# Replacing residues in a minibinder against an Acinetobacter protein

The target is the Spore coat protein U/FanG domain-containing protein from Acinetobacter.

Target sequence: MFENIQFKPLCLSLCVFLHSHLLYAGSGSVSLKSEITLEPACLINQKSTLNGANLNKLGDLDFGDLDASFSSVSATLSNETNNAIHILCPVGSNVKVAFNAGRNANHVPSQFAANYQRAMSNGGGEYIAYQIYENNKSGKVLTPETSIDFLGGSEYVVRLYAEAVNAQSLSKGEYTDQITVTVNF

Starting binder sequence: SEKTKLPAELTENEDGSYTVTVTFDDGTTDTADAEREGDVFLLFVIFDDSNSGYYYFRISDFEKELAQ

This is the structural model for those sequences.
Amino acid sequence: MFENIQFKPLCLSLCVFLHSHLLYAGSGSVSLKSEITLEPACLINQKSTLNGANLNKLGDLDFGDLDASFSSVSATLSNETNNAIHILCPVGSNVKVAFNAGRNANHVPSQFAANYQRAMSNGGGEYIAYQIYENNKSGKVLTPETSIDFLGGSEYVVRLYAEAVNAQSLSKGEYTDQITVTVNF
Amino acid sequence: SEKTKLPAELTENEDGSYTVTVTFDDGTTDTADAEREGDVFLLFVIFDDSNSGYYYFRISDFEKELAQ
Repeated sequence: MFENIQFKPLCLSLCVFLHSHLLYAGSGSVSLKSEITLEPACLINQKSTLNGANLNKLGDLDFGDLDASFSSVSATLSNETNNAIHILCPVGSNVKVAFNAGRNANHVPSQFAANYQRAMSNGGGEYIAYQIYENNKSGKVLTPETSIDFLGGSEYVVRLYAEAVNAQSLSKGEYTDQITVTVNF
Repeated sequence: SEKTKLPAELTENEDGSYTVTVTFDDGTTDTADAEREGDVFLLFVIFDDSNSGYYYFRISDFEKELAQ
């Protein structure tokens, strides 16, 4: 970058490093003319987001404290934006929101793997199967191969429901996973 | 996603902020504040009464002009 962009400057005759300014010269307002390529951006929880960006700080799905032999538990997305993902894209956008498999997809306990594509890990080789859904358990199953699709122009609100399932006696510990959200528009 | 190529003028203001004026095919213009985020500028563009939104362009679109 500075080795190549901010730091191999067109001012080779003057040896100046790139930084946040477009120009190196003194004071005043300076204008440049070009042809630009405008690409649509979305607002996601009030932050501008580039097409195809990977998002992984949109909130938490917290199942709480669980007995080592629990059978099933649910959670909903919790965050500071009304417990939802608020997506506003330009009119004419074909928006697709996808949720990846998380970090433990290859370790889903086999008895649950048909319907629960994700797992939480304790870091010690034990896993809890879970799945996410839009709104509630009767809603769209948000597998890694699916997306939430909508047209831009007005705000779309994504609410998440999750279910964790277990048939083992688990070691005590913290079980976690991380889902990356991708918004294509 | 729809990409649009337009003539534009980028201005760095005295306070370090940026302003962009785009010129549409019919010769009309739109001027907006642009926020620099790394390698892109973010701005709100009004194409017409029913078509507006947030867009970005890459700073590299202007770096060719600097190299000339």

The structures are predictions, and every binding outcome is computed from them rather than measured.

## Trial 1. What happens on changing binder Tyr54 to Arg and Phe62 to Asp?

Result: The variant scores far below the starting design, which remains the working design. Tyr54 lies against target Ala41 and Leu43, and Phe62 against target Leu32, Lys33, Ser34 and Ile36. The variant has no reliable predicted placement. Charges probably suit these largely nonpolar patches poorly, though neither replacement is tested alone.

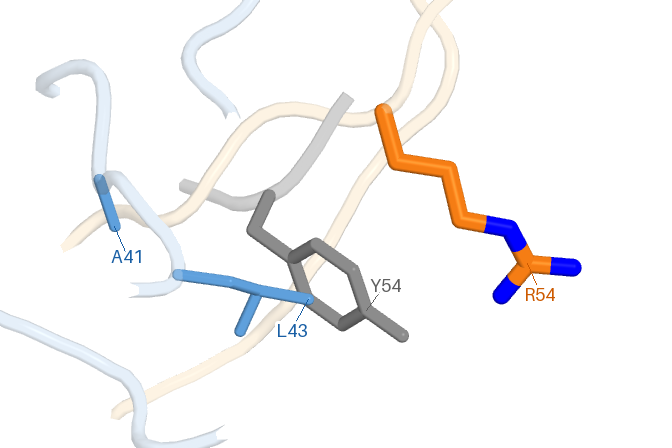
Tyr54 to Arg, overlaid on the earlier pose, with the old side chain gray, the new one orange, and target Ala41 and Leu43 blue. Each close-up shows one of several predicted models, with close polar atoms joined by dashes; the text goes by what most predictions agree on, which may be fewer bonds.

## Trial 2. How does binder Leu10 to Ile fare?

Result: It is predicted to bind far worse. Leu10, in the first strand, pairs its backbone with target Leu32, while the variant cannot be placed with confidence. Isoleucine branches closer to the backbone, so shape may matter even between equally sized side chains.

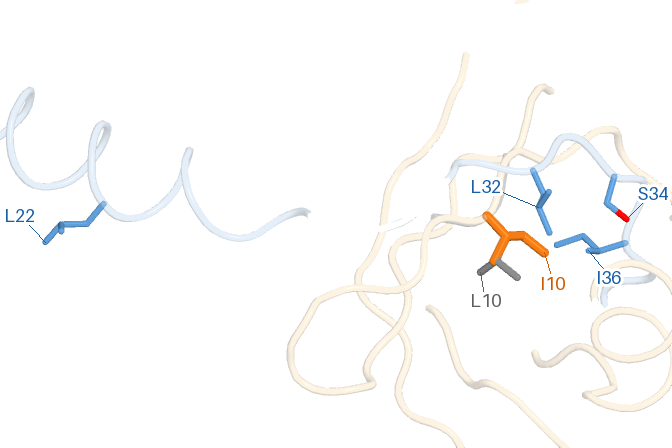
Leu10 to Ile, with target Leu22, Leu32, Ser34 and Ile36.

## Trial 3. What does binder Glu12 to Gln do?

Result: It scores about level with the working design and is not kept. Both residues form a backbone hydrogen bond with target Val30. A bond to target Ser29 goes, and binder Glu14 meets target Gly28. The charge at position 12 seems dispensable.

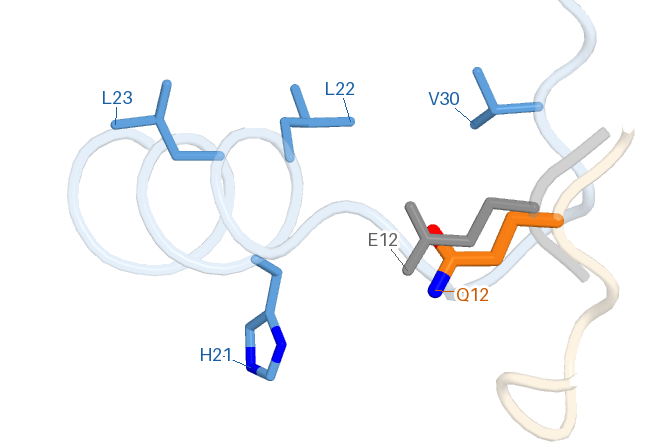
Glu12 to Gln, with target His21, Leu22, Leu23 and Val30.

## Trial 4. What about binder Tyr54 to Ile?

Result: The variant is less likely to bind, by the model. Tyr54, in the sixth strand, pairs with the backbone of target Ala41 and touches target Leu43. With isoleucine the binding arrangement is uncertain, suggesting that being nonpolar is not enough here.

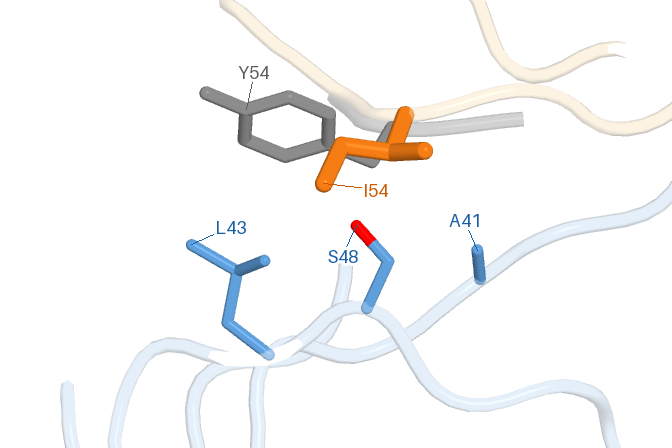
Tyr54 to Ile, overlaid on the earlier pose, with target Ala41 and Leu43.

## Trial 5. How do binder Arg36 to Ala and Tyr54 to Trp fare together?

Result: The pair scores far below the working design. Arg36, in the fourth strand, has no consistent target contact, and the variant yields no dependable complex. Tryptophan may be too bulky beside target Ala41 and Leu43, but losing the arginine could also affect the binder's fold.

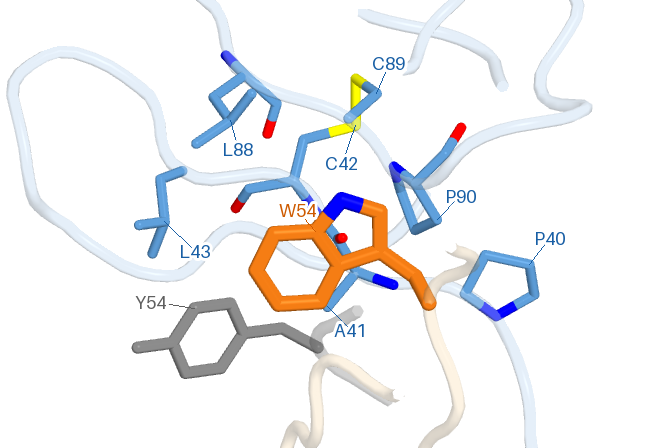
Tyr54 to Trp, overlaid on the earlier pose, with target residues including Ala41, Leu43, Leu88 and Pro90.

## Trial 6. What follows from binder Tyr18 to His and Asp61 to Glu?

Result: Predicted binding is worse. Tyr18, in the second strand, makes no lasting target contact, while Asp61, in the helix, hydrogen-bonds to target Ser34 and Thr37. The variant's placement is unclear. A longer acid might misalign those bonds, but either replacement could be responsible.

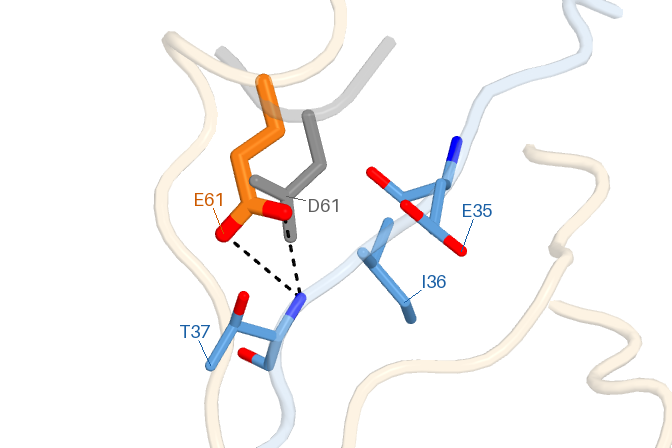
Asp61 to Glu, with target Glu35, Ile36 and Thr37.

## Trial 7. What does binder Leu10 to Phe do?

Result: It scores below the working design. Leucine's backbone pairs with target Leu32, but phenylalanine leaves no trustworthy complex to inspect. As with isoleucine, a poorer shape match is plausible, though the contacts do not establish it.

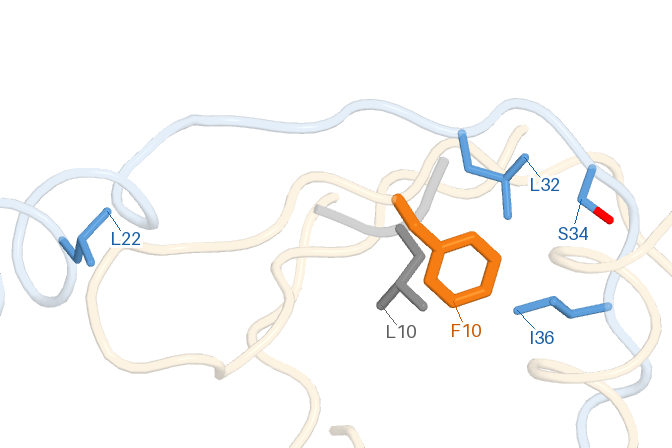
Leu10 to Phe, with target Leu22, Leu32, Ser34 and Ile36.

## Trial 8. What about binder Glu12 to Gln with Leu42 to Phe?

Result: The pair is predicted to bind far better, and both replacements enter the working design. In the fifth strand, Leu42 touches only target Ser48, whereas Phe42 spans target Ser48, Thr49 and Leu50. Gln12 keeps the backbone bond to target Val30, and binder Leu6 gains packing against target Ile36 and Leu38. Since Gln12 alone changes little, the gain probably comes from the broad ring covering more of the target.

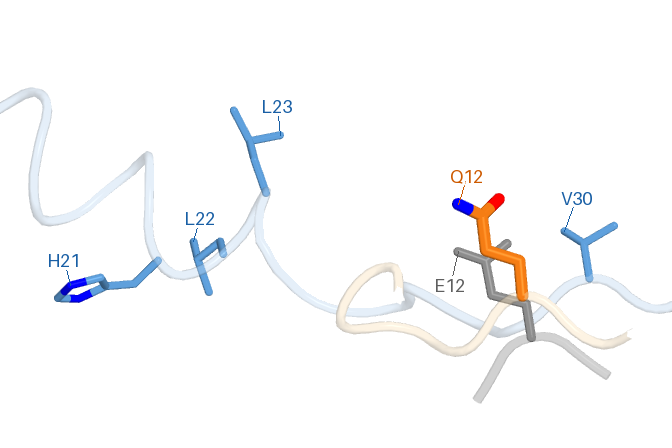
Glu12 to Gln, with target His21, Leu22, Leu23 and Val30.

## Trial 9. How does binder Tyr54 to Pro fare?

Result: It scores above the working design and is carried forward. Tyrosine here packs only against target Leu43, while proline nestles among target Ala41, Cys42, Leu43, Leu88 and Pro90. Proline often disrupts strands because it lacks an amide hydrogen, but its carbonyl can still accept a hydrogen bond, and the backbone link to target Ala41 survives. Its compact ring may allow a closer fit, as binder Tyr55 now reaches target Pro90 too.

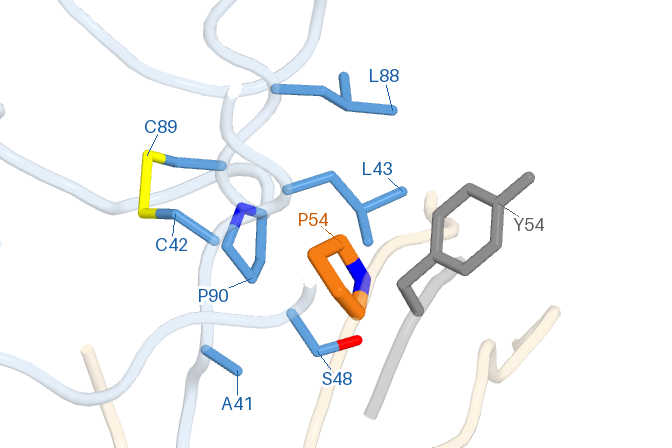
Tyr54 to Pro, with target residues including Ala41, Cys42, Leu43, Leu88 and Pro90.

## Trial 10. What follows from binder Thr4 to His and Phe42 to Asn?

Result: By the model, binding becomes far less likely. His4 retains the backbone bond to target Leu38. Asn42 hydrogen-bonds to target Ser48 but gives up the ring's contacts with target Ala41 and Leu50. That lost nonpolar cover may matter, though the histidine could contribute too.

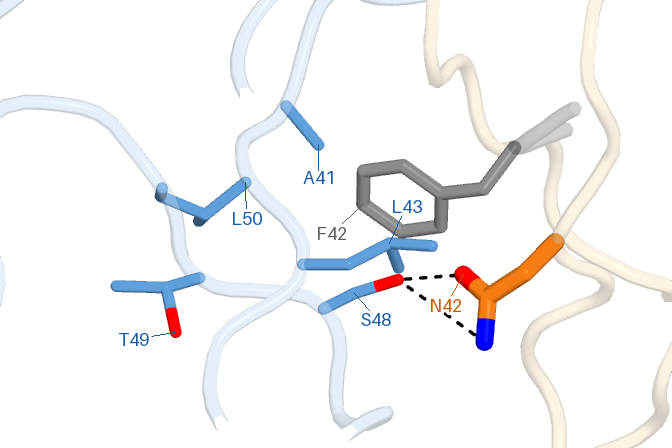
Phe42 to Asn, with target Ala41, Leu43, Ser48, Thr49 and Leu50.

## Trial 11. What does binder Glu65 to Phe do?

Result: Predicted binding is about the same, and the working design stays. Either side chain at this helix position rests against target Ser34. The ring finds no additional partner, which may be why it adds nothing.

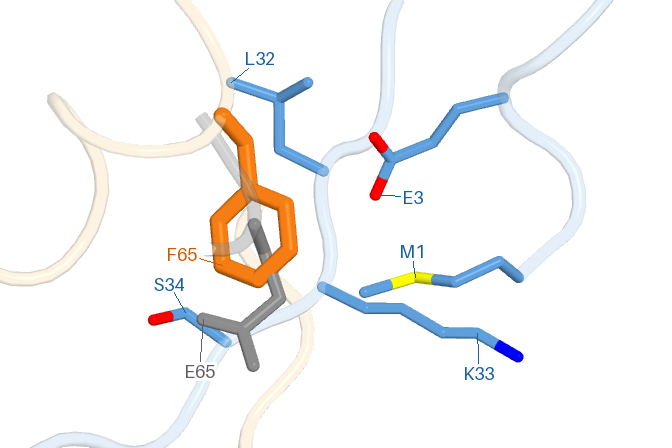
Glu65 to Phe, with target residues including Leu32, Lys33 and Ser34.

## Trial 12. What about binder Thr4 to Ile?

Result: It scores far below the working design. The first-strand backbone bond to target Leu38 persists. Elsewhere, binder Phe57 takes over from binder Val45 against that leucine, and binder Pro54 loses target Leu88. These small shifts do not clearly explain so large a drop.

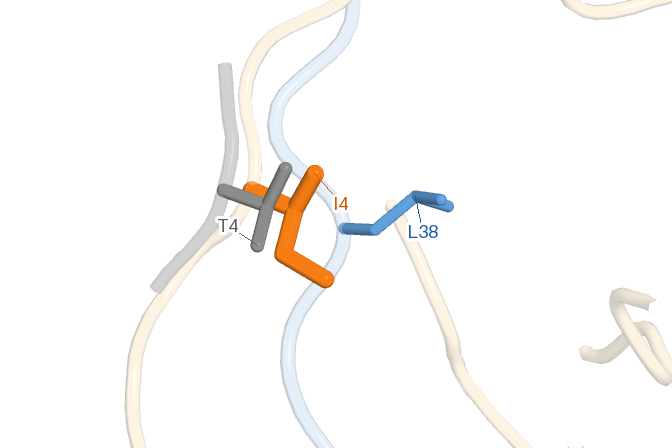
Thr4 to Ile, with target Leu38.

## Trial 13. How does binder Glu2 to Lys fare?

Result: The variant is predicted to bind far worse. Either residue in this loop only grazes target Leu38 and Pro40, although binder Pro54 again loses target Leu88. The charge reversal may act indirectly; the contacts leave the cause open.

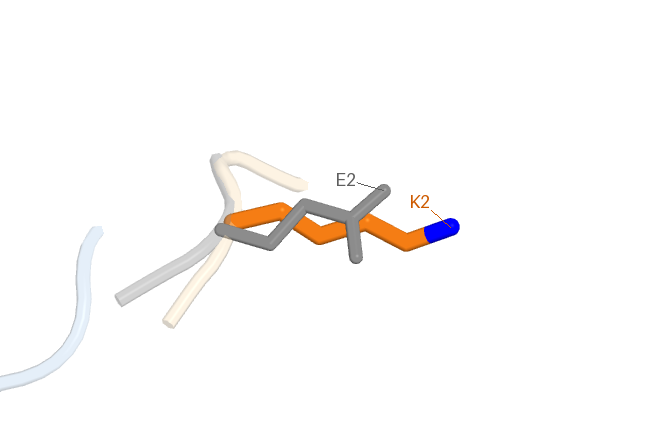
Glu2 to Lys, with no target residue near enough to draw.

## Trial 14. What does binder Pro54 to Phe do?

Result: It scores below the working design. Phenylalanine keeps the backbone bond to target Ala41 but packs only against target Leu43, much like tyrosine. Losing target Cys42, Leu88 and Pro90 supports the idea that proline's compact shape suits this patch.

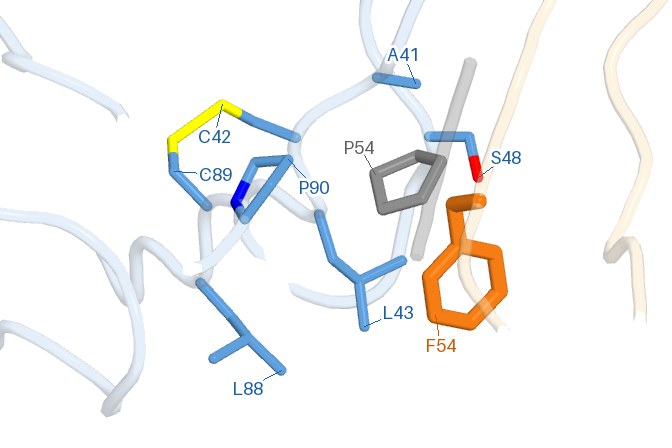
Pro54 to Phe, with target residues including Ala41, Cys42, Leu43, Leu88 and Pro90.

## Trial 15. How do binder Glu14 to Asp and Asp61 to Ala fare together?

Result: The variant is far less likely to bind, by the model. In its loop, Asp14 trades packing against target Gly28 for hydrogen bonds to target Ser27 and Gly28. Ala61 still meets target Ser34 and Ile36 but loses the bond to the backbone of target Thr37. That loss is a plausible cause, though it is not isolated.

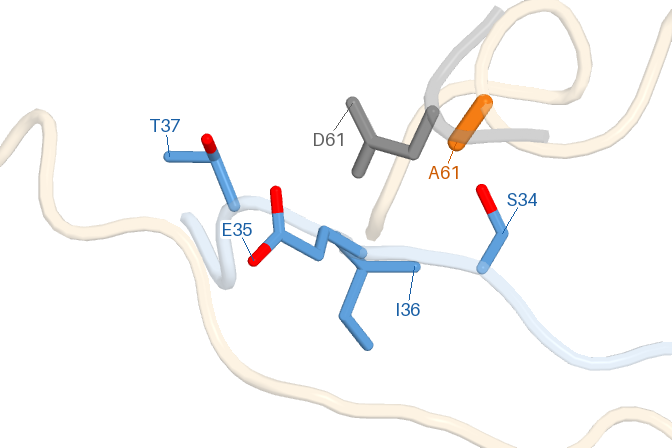
Asp61 to Ala, with target Ser34, Glu35, Ile36 and Thr37.

## Trial 16. What follows from binder Glu9 to Phe and Tyr56 to Val?

Result: Together they score far below the working design. Phe9, in the first strand, keeps target Lys33 but loses target Ser31. Val56, in the sixth, retains backbone pairing with target Glu39 but lacks tyrosine's additional hydrogen bond and its packing against target Glu39, Pro40 and Leu50. Valine may be too short, though both replacements remove contacts.

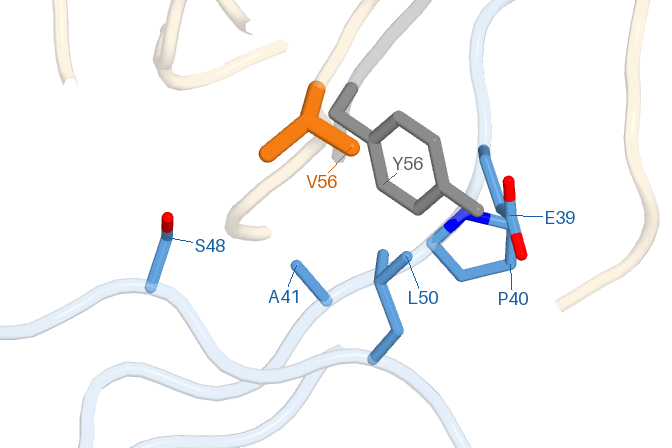
Tyr56 to Val, with target Glu39, Pro40, Ala41, Ser48 and Leu50.

## Trial 17. What about binder Phe62 to Met?

Result: Predicted binding is far worse. Methionine still touches target Leu32, Ser34 and Ile36 and gains a hydrogen bond to that serine, but loses target Lys33. Binder Asp61 loses its hold on target Ser34, Ile36 and Thr37 and approaches the like charge of target Glu39. The rigid ring may therefore help position the helix.

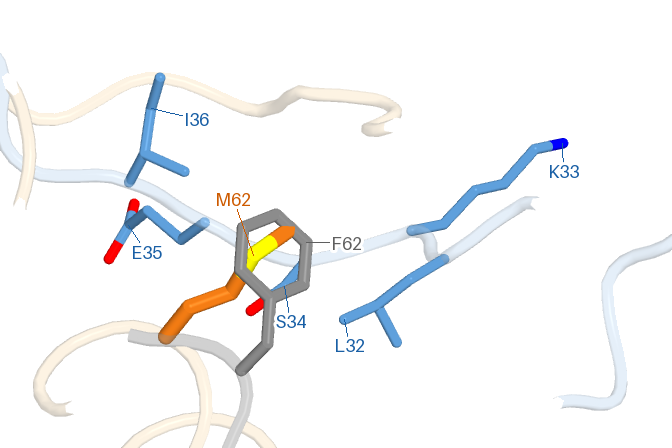
Phe62 to Met, with the old binder overlaid on the new pose, beside target Leu32 through Ile36.

## Which design comes out best?

The working design from trial 9 scores far above the start, with a confidently predicted interface. It carries Glu12 to Gln, Leu42 to Phe and Tyr54 to Pro.

Final binder sequence: SEKTKLPAELTQNEDGSYTVTVTFDDGTTDTADAEREGDVFFLFVIFDDSNSGPYYFRISDFEKELAQ

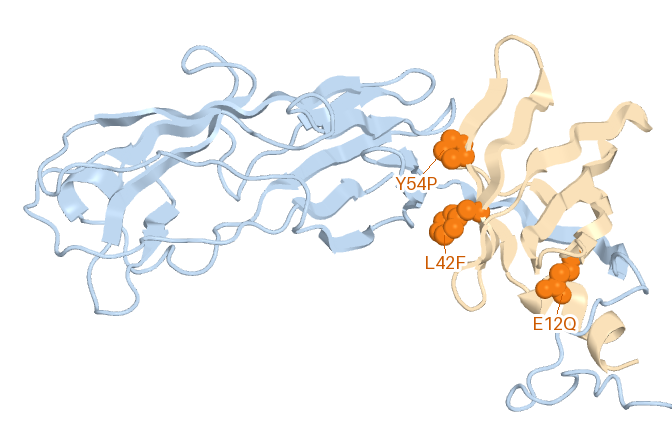
The final complex, with the target pale blue, the binder pale orange, and side chains that differ from the start as orange spheres.

## What does this target want from a binder?

The predictions favor backbone pairing along an extended stretch of the target. Binder positions 4, 6, 8, 10 and 12 pair with alternate target residues from Leu38 back to Val30, and binder positions 54 and 56 pair with target Ala41 and Glu39.

On that framework, they favor a broad ring at binder position 42, reaching target Ser48 and Leu50, and a compact proline at 54, reaching target Leu88 and Pro90. They also favor keeping binder Phe62 over target Leu32 and Ile36. Binder Tyr56 and Asp61 combine packing with hydrogen bonds and look worth keeping, although that evidence comes from paired replacements.

In the binder, Gln12 and Phe65 are tolerated, while Glu2, Thr4 and Leu10 are more sensitive than their contacts suggest. The predictions argue against shrinking the aromatic contact residues at 42, 56 and 62, returning an aromatic ring to 54, or treating nonpolar side chains as interchangeable.